# Side-chain swaps in a minibinder against an archaeal DNA repair methyltransferase

The target was an archaeal methylated-DNA--protein-cysteine methyltransferase, or possibly one domain of it. Enzymes of this family repair DNA by transferring an alkyl group from a damaged base to one of their own cysteines.

Target sequence: MTKIKDELFKLLTKIPKGKVTTYKSLAEKLKTSPRAVGRMLNTNTKLVIIPCHRVINNNGLIGGYKNGAPKKKALLRKEGVIFDKHLVSKNCIYKFL

Starting binder, 81 residues: SKEEEEFKEMAGDAFDEAFDEADAGNEEPGEMNPAVVKKAFKKAMRRLRKQAPGVSEARKKKVLRSIIRDAKRIQREMDNQ

Here is the predicted structure of the unmutated complex.
């Protein structure tokens, strides 16, 4: 049983619509690397409610998505995420305390 | 203008996808590493030449450089809280 993966998915459920977090923030919270976070997110095929699309890069770029950046961006906009030009607005960053 | 905003959106999407490709395999993804940025710029230009052949090379480069500058600023702000 992977405790860090369970903790990751619990953290993701705390992120409301209209907010995003970063691979870096999740990695810091979980005391692991951002690459490991990305790998764990890619392994989730069993729970549909995990909002993996709300995880972006620490530079405001939205990062990878199977169907491409336009579709990920559209989904985030539908949820209320604001883009300043093409980059996610800093005001939409969810910070774990 | 509408046309300018549409091109800026297209360029942003092209750069995001190019950056994701160029950043693949890095242990610290999402960092504005000079080597990754250089590779992403080249890939994004290739995409824009196909997607917007009527836009000048100079304008393509200007918009991509603006995106890179803004992403570097955001990274700095995120690192500083």

The site centered on the target's loop from I56 to G64 and a second loop around H86, bordered by basic residues including K24, R35, K73, R77 and K90. The binder met it with helix 1, helix 3 and a loop.

All structures were computed, as was every verdict on whether a swap strengthened, weakened or maintained binding; nothing was measured. Each candidate was compared with the parent, the best design up to that point. Swaps always refer to the binder.

## Candidate 1: G30T and I67S

Together, G30T and I67S caused a large predicted loss, and the starting design remained the parent. The backbone of the binder's loop residue G30 had hydrogen-bonded to target N59, while I67 in helix 3 lay against target H86. The candidate could not be placed reliably, so its contacts were unknown. Threonine may have restricted the loop, and serine offered less nonpolar surface, but the effects could not be separated.

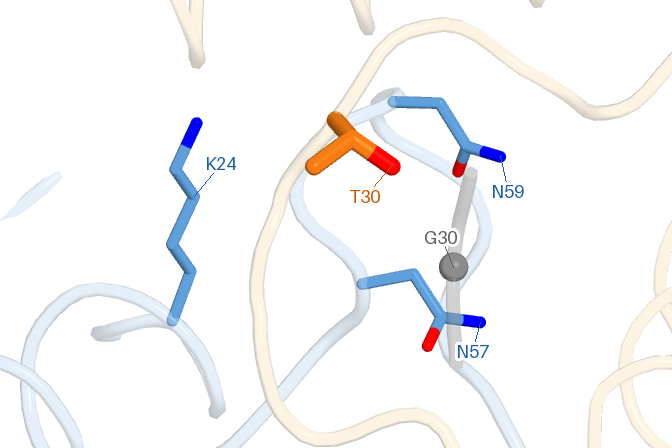
G30T, laid onto the parent's pose near target K24, N57 and N59, with the old side chain gray, the new one orange and target residues blue. In every panel, a dashed line is a polar contact in that particular model; a bond that most other predictions lack is treated as absent in the text.

## Candidate 2: D70N

D70N left predicted binding essentially unchanged and was not kept. The helix 3 aspartate had formed a salt bridge with target K85, whereas the neutral amide only grazed K85 and L87. The bridge was apparently dispensable, although a new one between binder E31 and target K24 may have compensated.

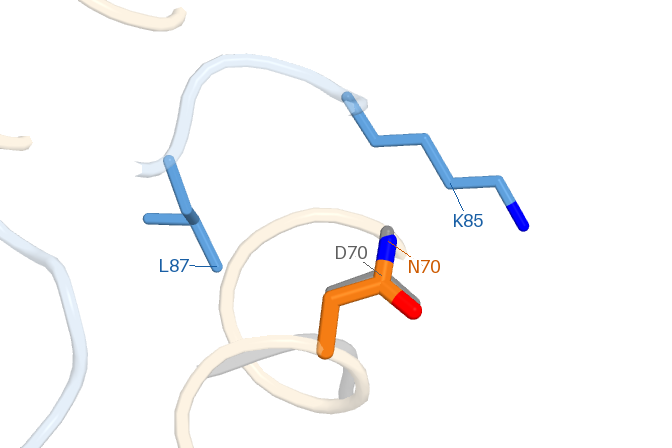
D70N beside target K85 and L87.

## Candidate 3: G25R

Computed binding held level with G25R, and the parent stood. Glycine and arginine alike made only marginal contact with target R35 from this loop position. Binder A24 gained a backbone hydrogen bond to R35, while binder E17 lost its bond to the target's A69 backbone.

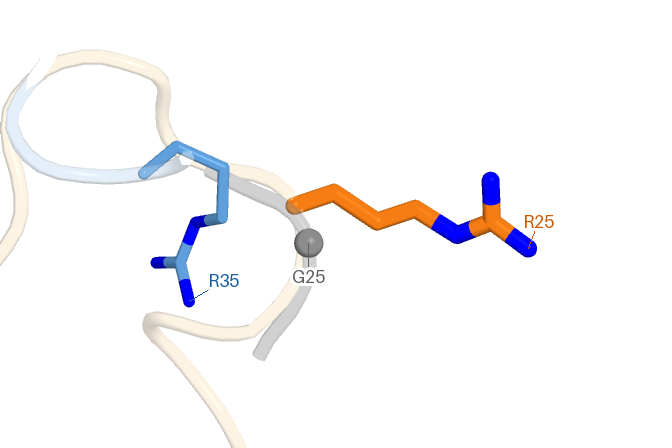
G25R near target R35.

## Candidate 4: D13Y and D70M

With D13Y and D70M, computed binding went down, and both were discarded. Binder D13, in helix 1, had contacted target P70 and paired with K73, while binder D70 had paired with target K85. The pose shifted: the tyrosine met target K5 and hydrogen-bonded to D6, and the methionine merely brushed target N42 and K66. Binder E9 also lost its bridge to target R77. Removing two acids facing lysines plausibly loosened the original arrangement.

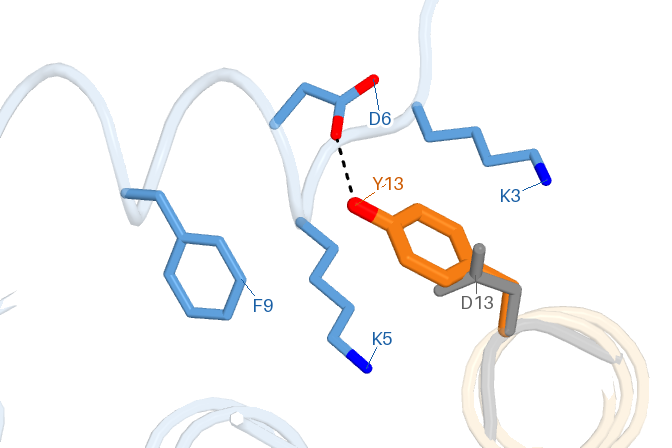
D13Y near target K3, K5, D6 and F9, with the old binder laid onto the new pose.

## Candidate 5: F19N and D79P

Predicted binding was reduced by F19N with D79P, so neither was retained. In helix 1, asparagine still touched target L61, as phenylalanine had. In helix 3, proline gave up the aspartate's salt bridge to target K24 and hydrogen bond to N58, leaving a faint contact with K95. Either the lost ring or the lost acid could have been responsible.

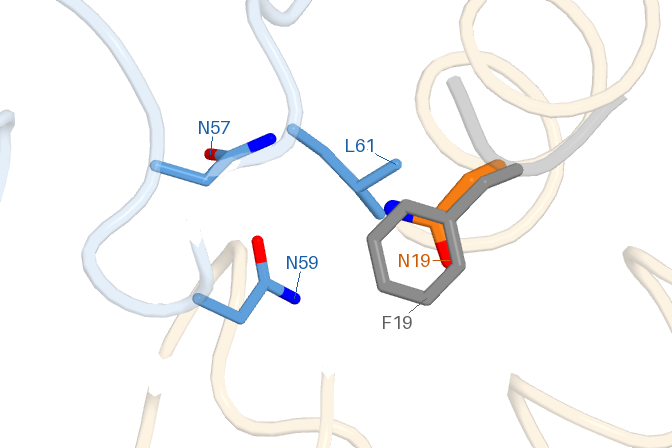
F19N beside target N57, N59 and L61.

## Candidate 6: E17D

E17D made no appreciable difference to predicted binding and was set aside. The shorter acid in helix 1 preserved both the contact with target A69 and the hydrogen bond to its backbone, suggesting that either length sufficed.

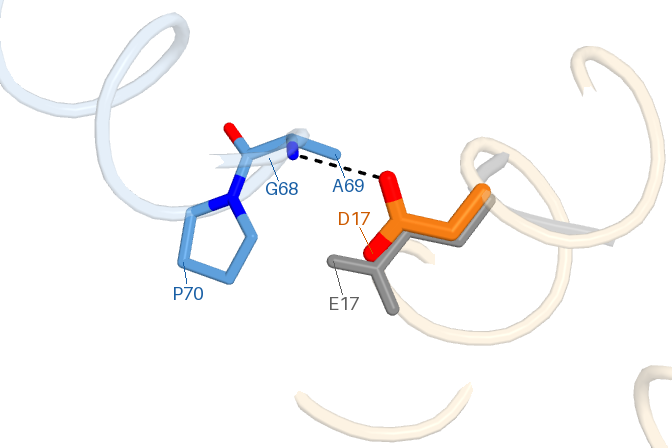
E17D near target G68, A69 and P70.

## Candidate 7: E27Q

Predicted binding stayed about the same with E27Q, which was not adopted. The loop glutamate had scarcely reached target R35, and glutamine made no persistent contact. The charge seemed to contribute little in this parent.

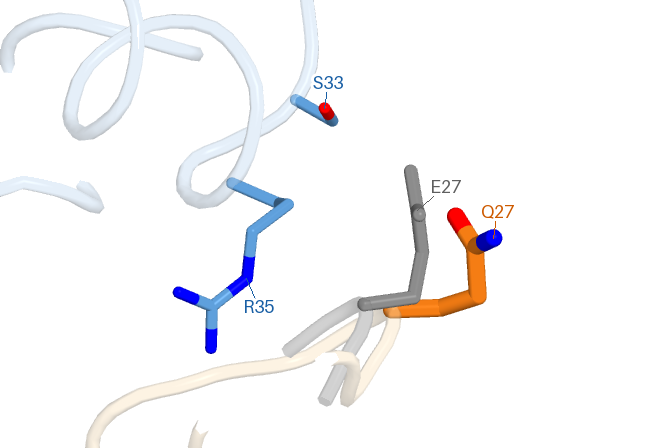
E27Q near target S33 and R35.

## Candidate 8: F19S

F19S produced a predicted loss and was dropped. The phenylalanine had rested against target L61, which serine hardly reached. New contacts from binder E28 to target P34 and binder A71 to target N59 did not make up the difference. Like the earlier asparagine, serine probably covered the leucine less well than a large nonpolar ring.

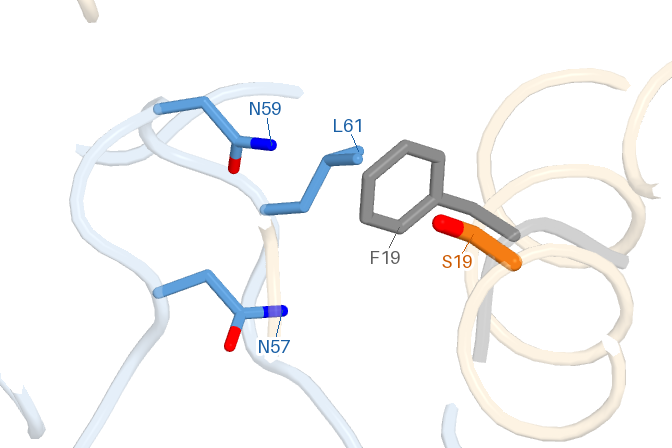
F19S beside target N57, N59 and L61.

## Candidate 9: E27N

E27N was neutral for computed binding, and the parent was retained. Asparagine, like glutamate, only skimmed target R35, consistent with a loosely engaged loop position.

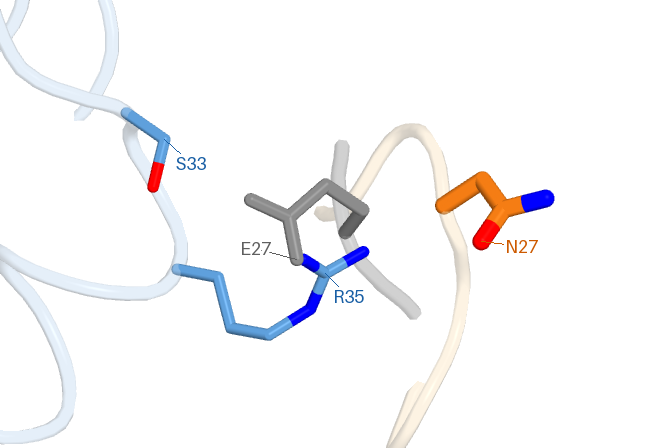
E27N near target S33 and R35.

## Candidate 10: E77L

Computed binding fell with E77L, which was not carried forward. Both side chains lay against target K90 from helix 3, so the contacts did not explain the drop. An acid may simply have suited the lysine's positive charge better than leucine did.

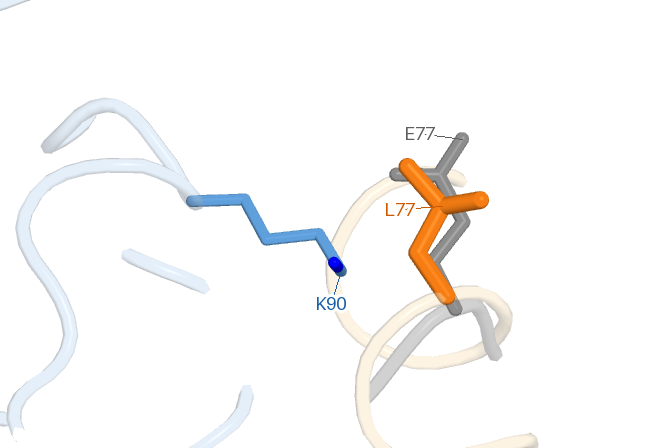
E77L beside target K90.

## Candidate 11: D16L

D16L brought neither a predicted gain nor a loss and was not kept. The helix 1 aspartate had touched target L61 and I62 and hydrogen-bonded to the backbone of I62 and G63. Leucine kept only the I62 contact, and binder E17 and D20 lost their bonds to the target backbone. Gains elsewhere, including a bridge from binder E31 to target K24, may have offset this.

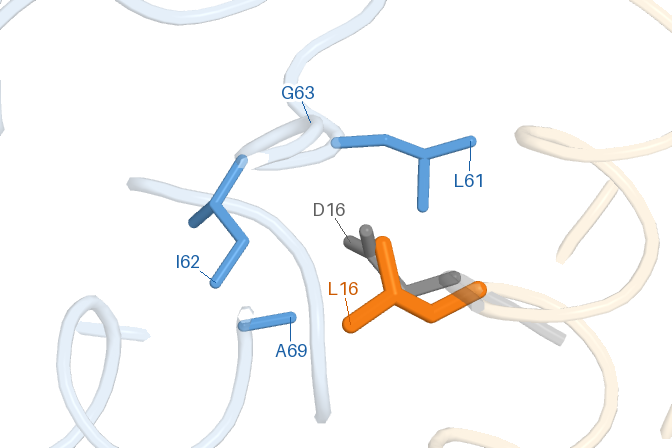
D16L beside target L61, I62, G63 and A69.

## Candidate 12: E9R

The charge reversal E9R left computed binding about level, and the parent stood. The helix 1 glutamate had bridged to target K73 and R77, whereas arginine only grazed target H86. Binder D16 took up a salt bridge with K73, perhaps cushioning the change.

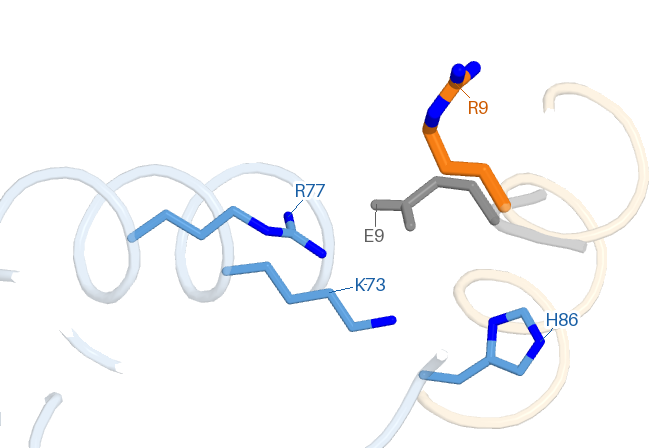
E9R near target K73, R77 and H86.

## Candidate 13: N26Y

With N26Y, predicted binding was unchanged, and the swap was set aside. Both residues hydrogen-bonded to target R35 through the binder's loop backbone, which probably made the side chain unimportant.

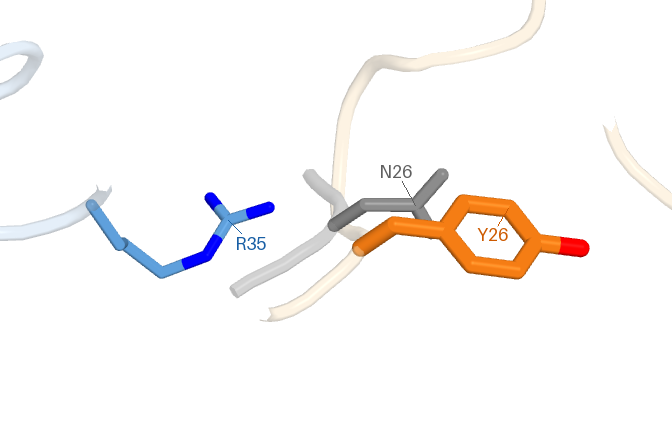
N26Y near target R35.

## Candidate 14: G12L and I67S

G12L combined with I67S lowered computed binding, and both were dropped. The helix 1 glycine had been marginally in touch with target H86, against which binder I67 rested. The binder took a different pose, with leucine against target R39 and serine lacking any stable contact. Added bulk at 12 or lost bulk at 67 may have disturbed the fit around H86; neither swap was tested alone.

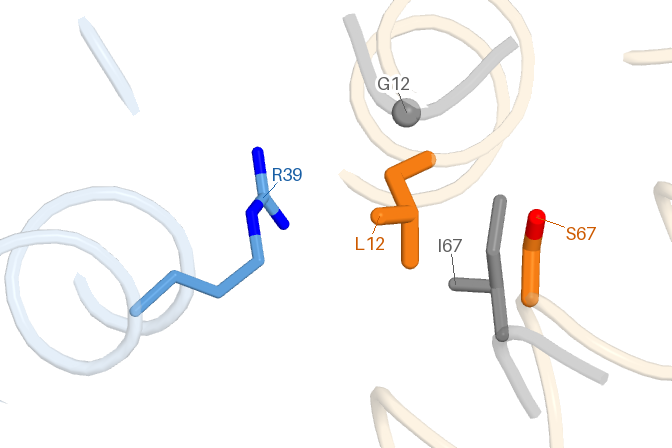
G12L and I67S, with target R39 drawn and the old binder laid onto the new pose.

## Candidate 15: E27K

E27K had no clear effect on predicted binding and was not adopted. The glutamate's slight contact with target R35 disappeared, and lysine found no lasting partner. Position 27 thus tolerated negative, neutral and positive side chains in this parent.

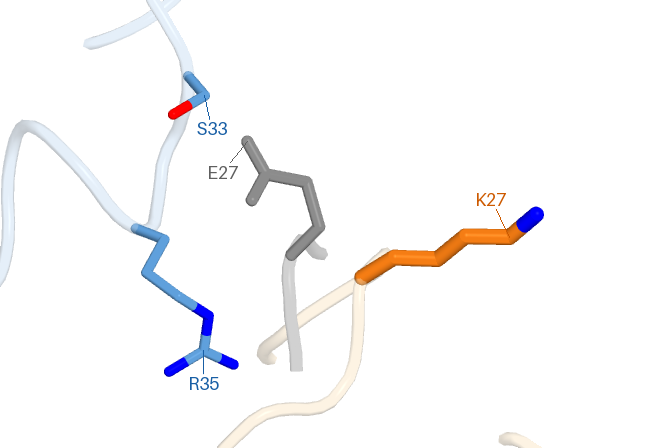
E27K near target S33 and R35.

## Candidate 16: I74Y

I74Y gave a large predicted gain and became the parent. The helix 3 isoleucine had contacted target N59 and L87. Tyrosine kept these, extended to N58, G60 and K90, and hydrogen-bonded to the V88 backbone. Binder M78 also reached target K90, although binder D16 lost its bond to target G63. The larger ring probably filled the space between the two target loops, with its hydroxyl suited to exposed backbone.

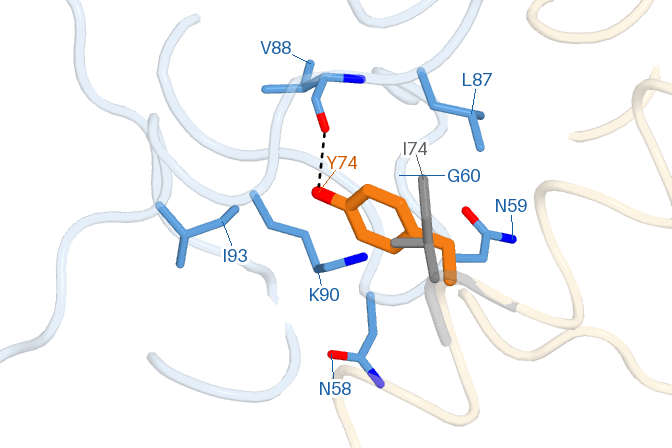
I74Y among target N58, N59, G60, L87, V88, K90 and I93.

## Candidate 17: D16N

Predicted binding improved with D16N, which joined I74Y in the parent. Aspartate had been hydrogen-bonding to the target backbone at I62; asparagine bonded at both I62 and G63. Backbone hydrogen bonds also formed from binder K8 to target H86 and binder D23 to target R35, while contacts with target A69 and P70 were lost. An amide can donate as well as accept hydrogen bonds, which may explain why it helped where leucine, in the earlier parent, had not.

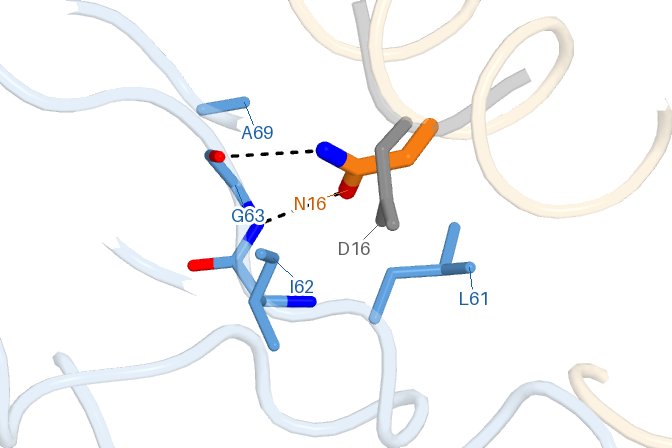
D16N beside target L61, I62, G63 and A69.

## Candidate 18: P29M and V63E

Computed binding went up with P29M and V63E, and both entered the parent. In the loop, methionine preserved proline's contacts with target P34 and R35 and added Y23. In helix 3, glutamate hydrogen-bonded to target H86, where valine had made no consistent contact. Binder D23 gained a salt bridge to target R35, and binder E27 hydrogen-bonded to target S33 and the R35 backbone. A better-seated loop, the new histidine bond or both could have accounted for the gain.

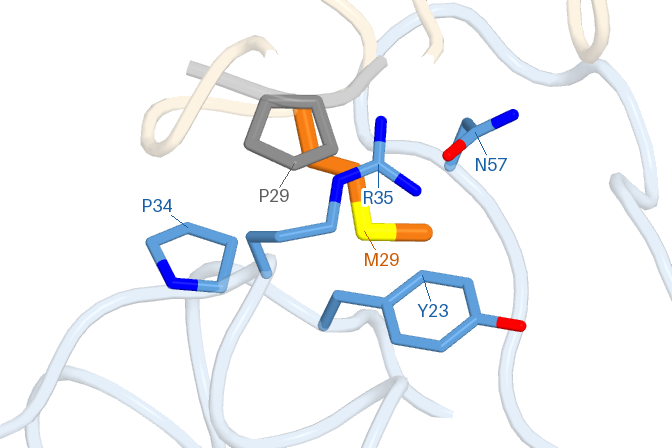
P29M near target Y23, P34, R35 and N57.

## Candidate 19: N16I and M29P

N16I with M29P reduced predicted binding, and the parent was kept. Isoleucine touched target I62, G63 and A69 but lacked asparagine's hydrogen bonds to the backbone. Proline gave up target Y23, and binder D23 lost its bridge to target R35. Contacts with target A69 and P70 returned without restoring computed binding. Both swaps removed plausible supports, so neither could be singled out.

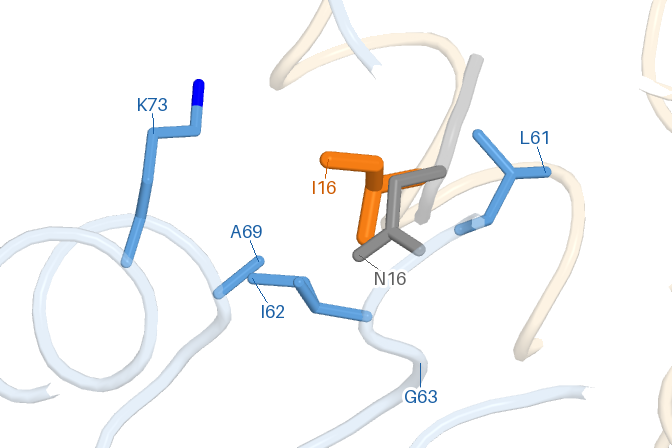
N16I beside target L61, I62, G63, A69 and K73.

## The final design and the target's preferences

Candidate 18 was the best overall, carrying D16N, P29M, V63E and I74Y. Its predicted binding was far better than that of the starting design, and its interface was modelled with confidence.

Final sequence: SKEEEEFKEMAGDAFNEAFDEADAGNEEMGEMNPAVVKKAFKKAMRRLRKQAPGVSEARKKKELRSIIRDAKRYQREMDNQ

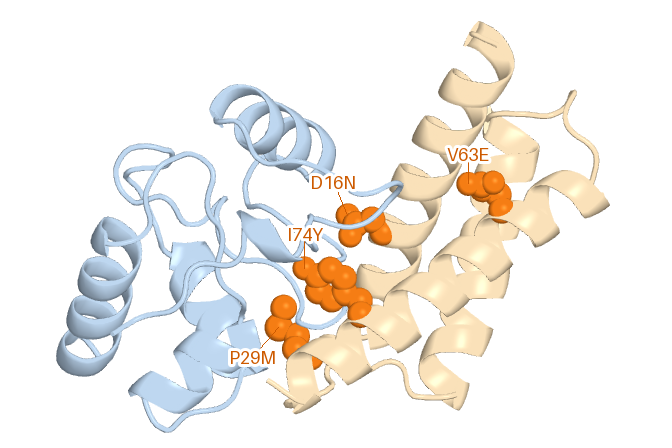
The final complex, with the target pale blue, the binder pale orange and side chains that differ from the start as orange spheres.

The predictions favored a binder that covered the target's central loops and hydrogen-bonded to their backbone. The clearest preferences were tyrosine at binder position 74, between target N59 and L87; asparagine at 16, facing target I62 and G63; and a large nonpolar residue at 19, over target L61. Methionine at 29, reaching target Y23, and glutamate at 63, bonded to target H86, were supported as a pair.

Around the basic rim, the predictions favored glutamate over leucine at binder position 77, beside target K90. Binder D13 and D79, facing target K73 and K24, appeared worth keeping, as did G12, G30 and I67, though all were changed only in paired swaps. Positions 9, 17, 25, 26, 27 and 70 tolerated the single swaps tried in the starting design, but binder E27 later bridged to target R39 and may no longer be so free. The changes to avoid, by these predictions, were small polar residues at 19, removal of the acid at 77, and combinations that stripped acids from the rim or reshaped the close fit around target N59 and H86 at binder positions 12, 30 and 67.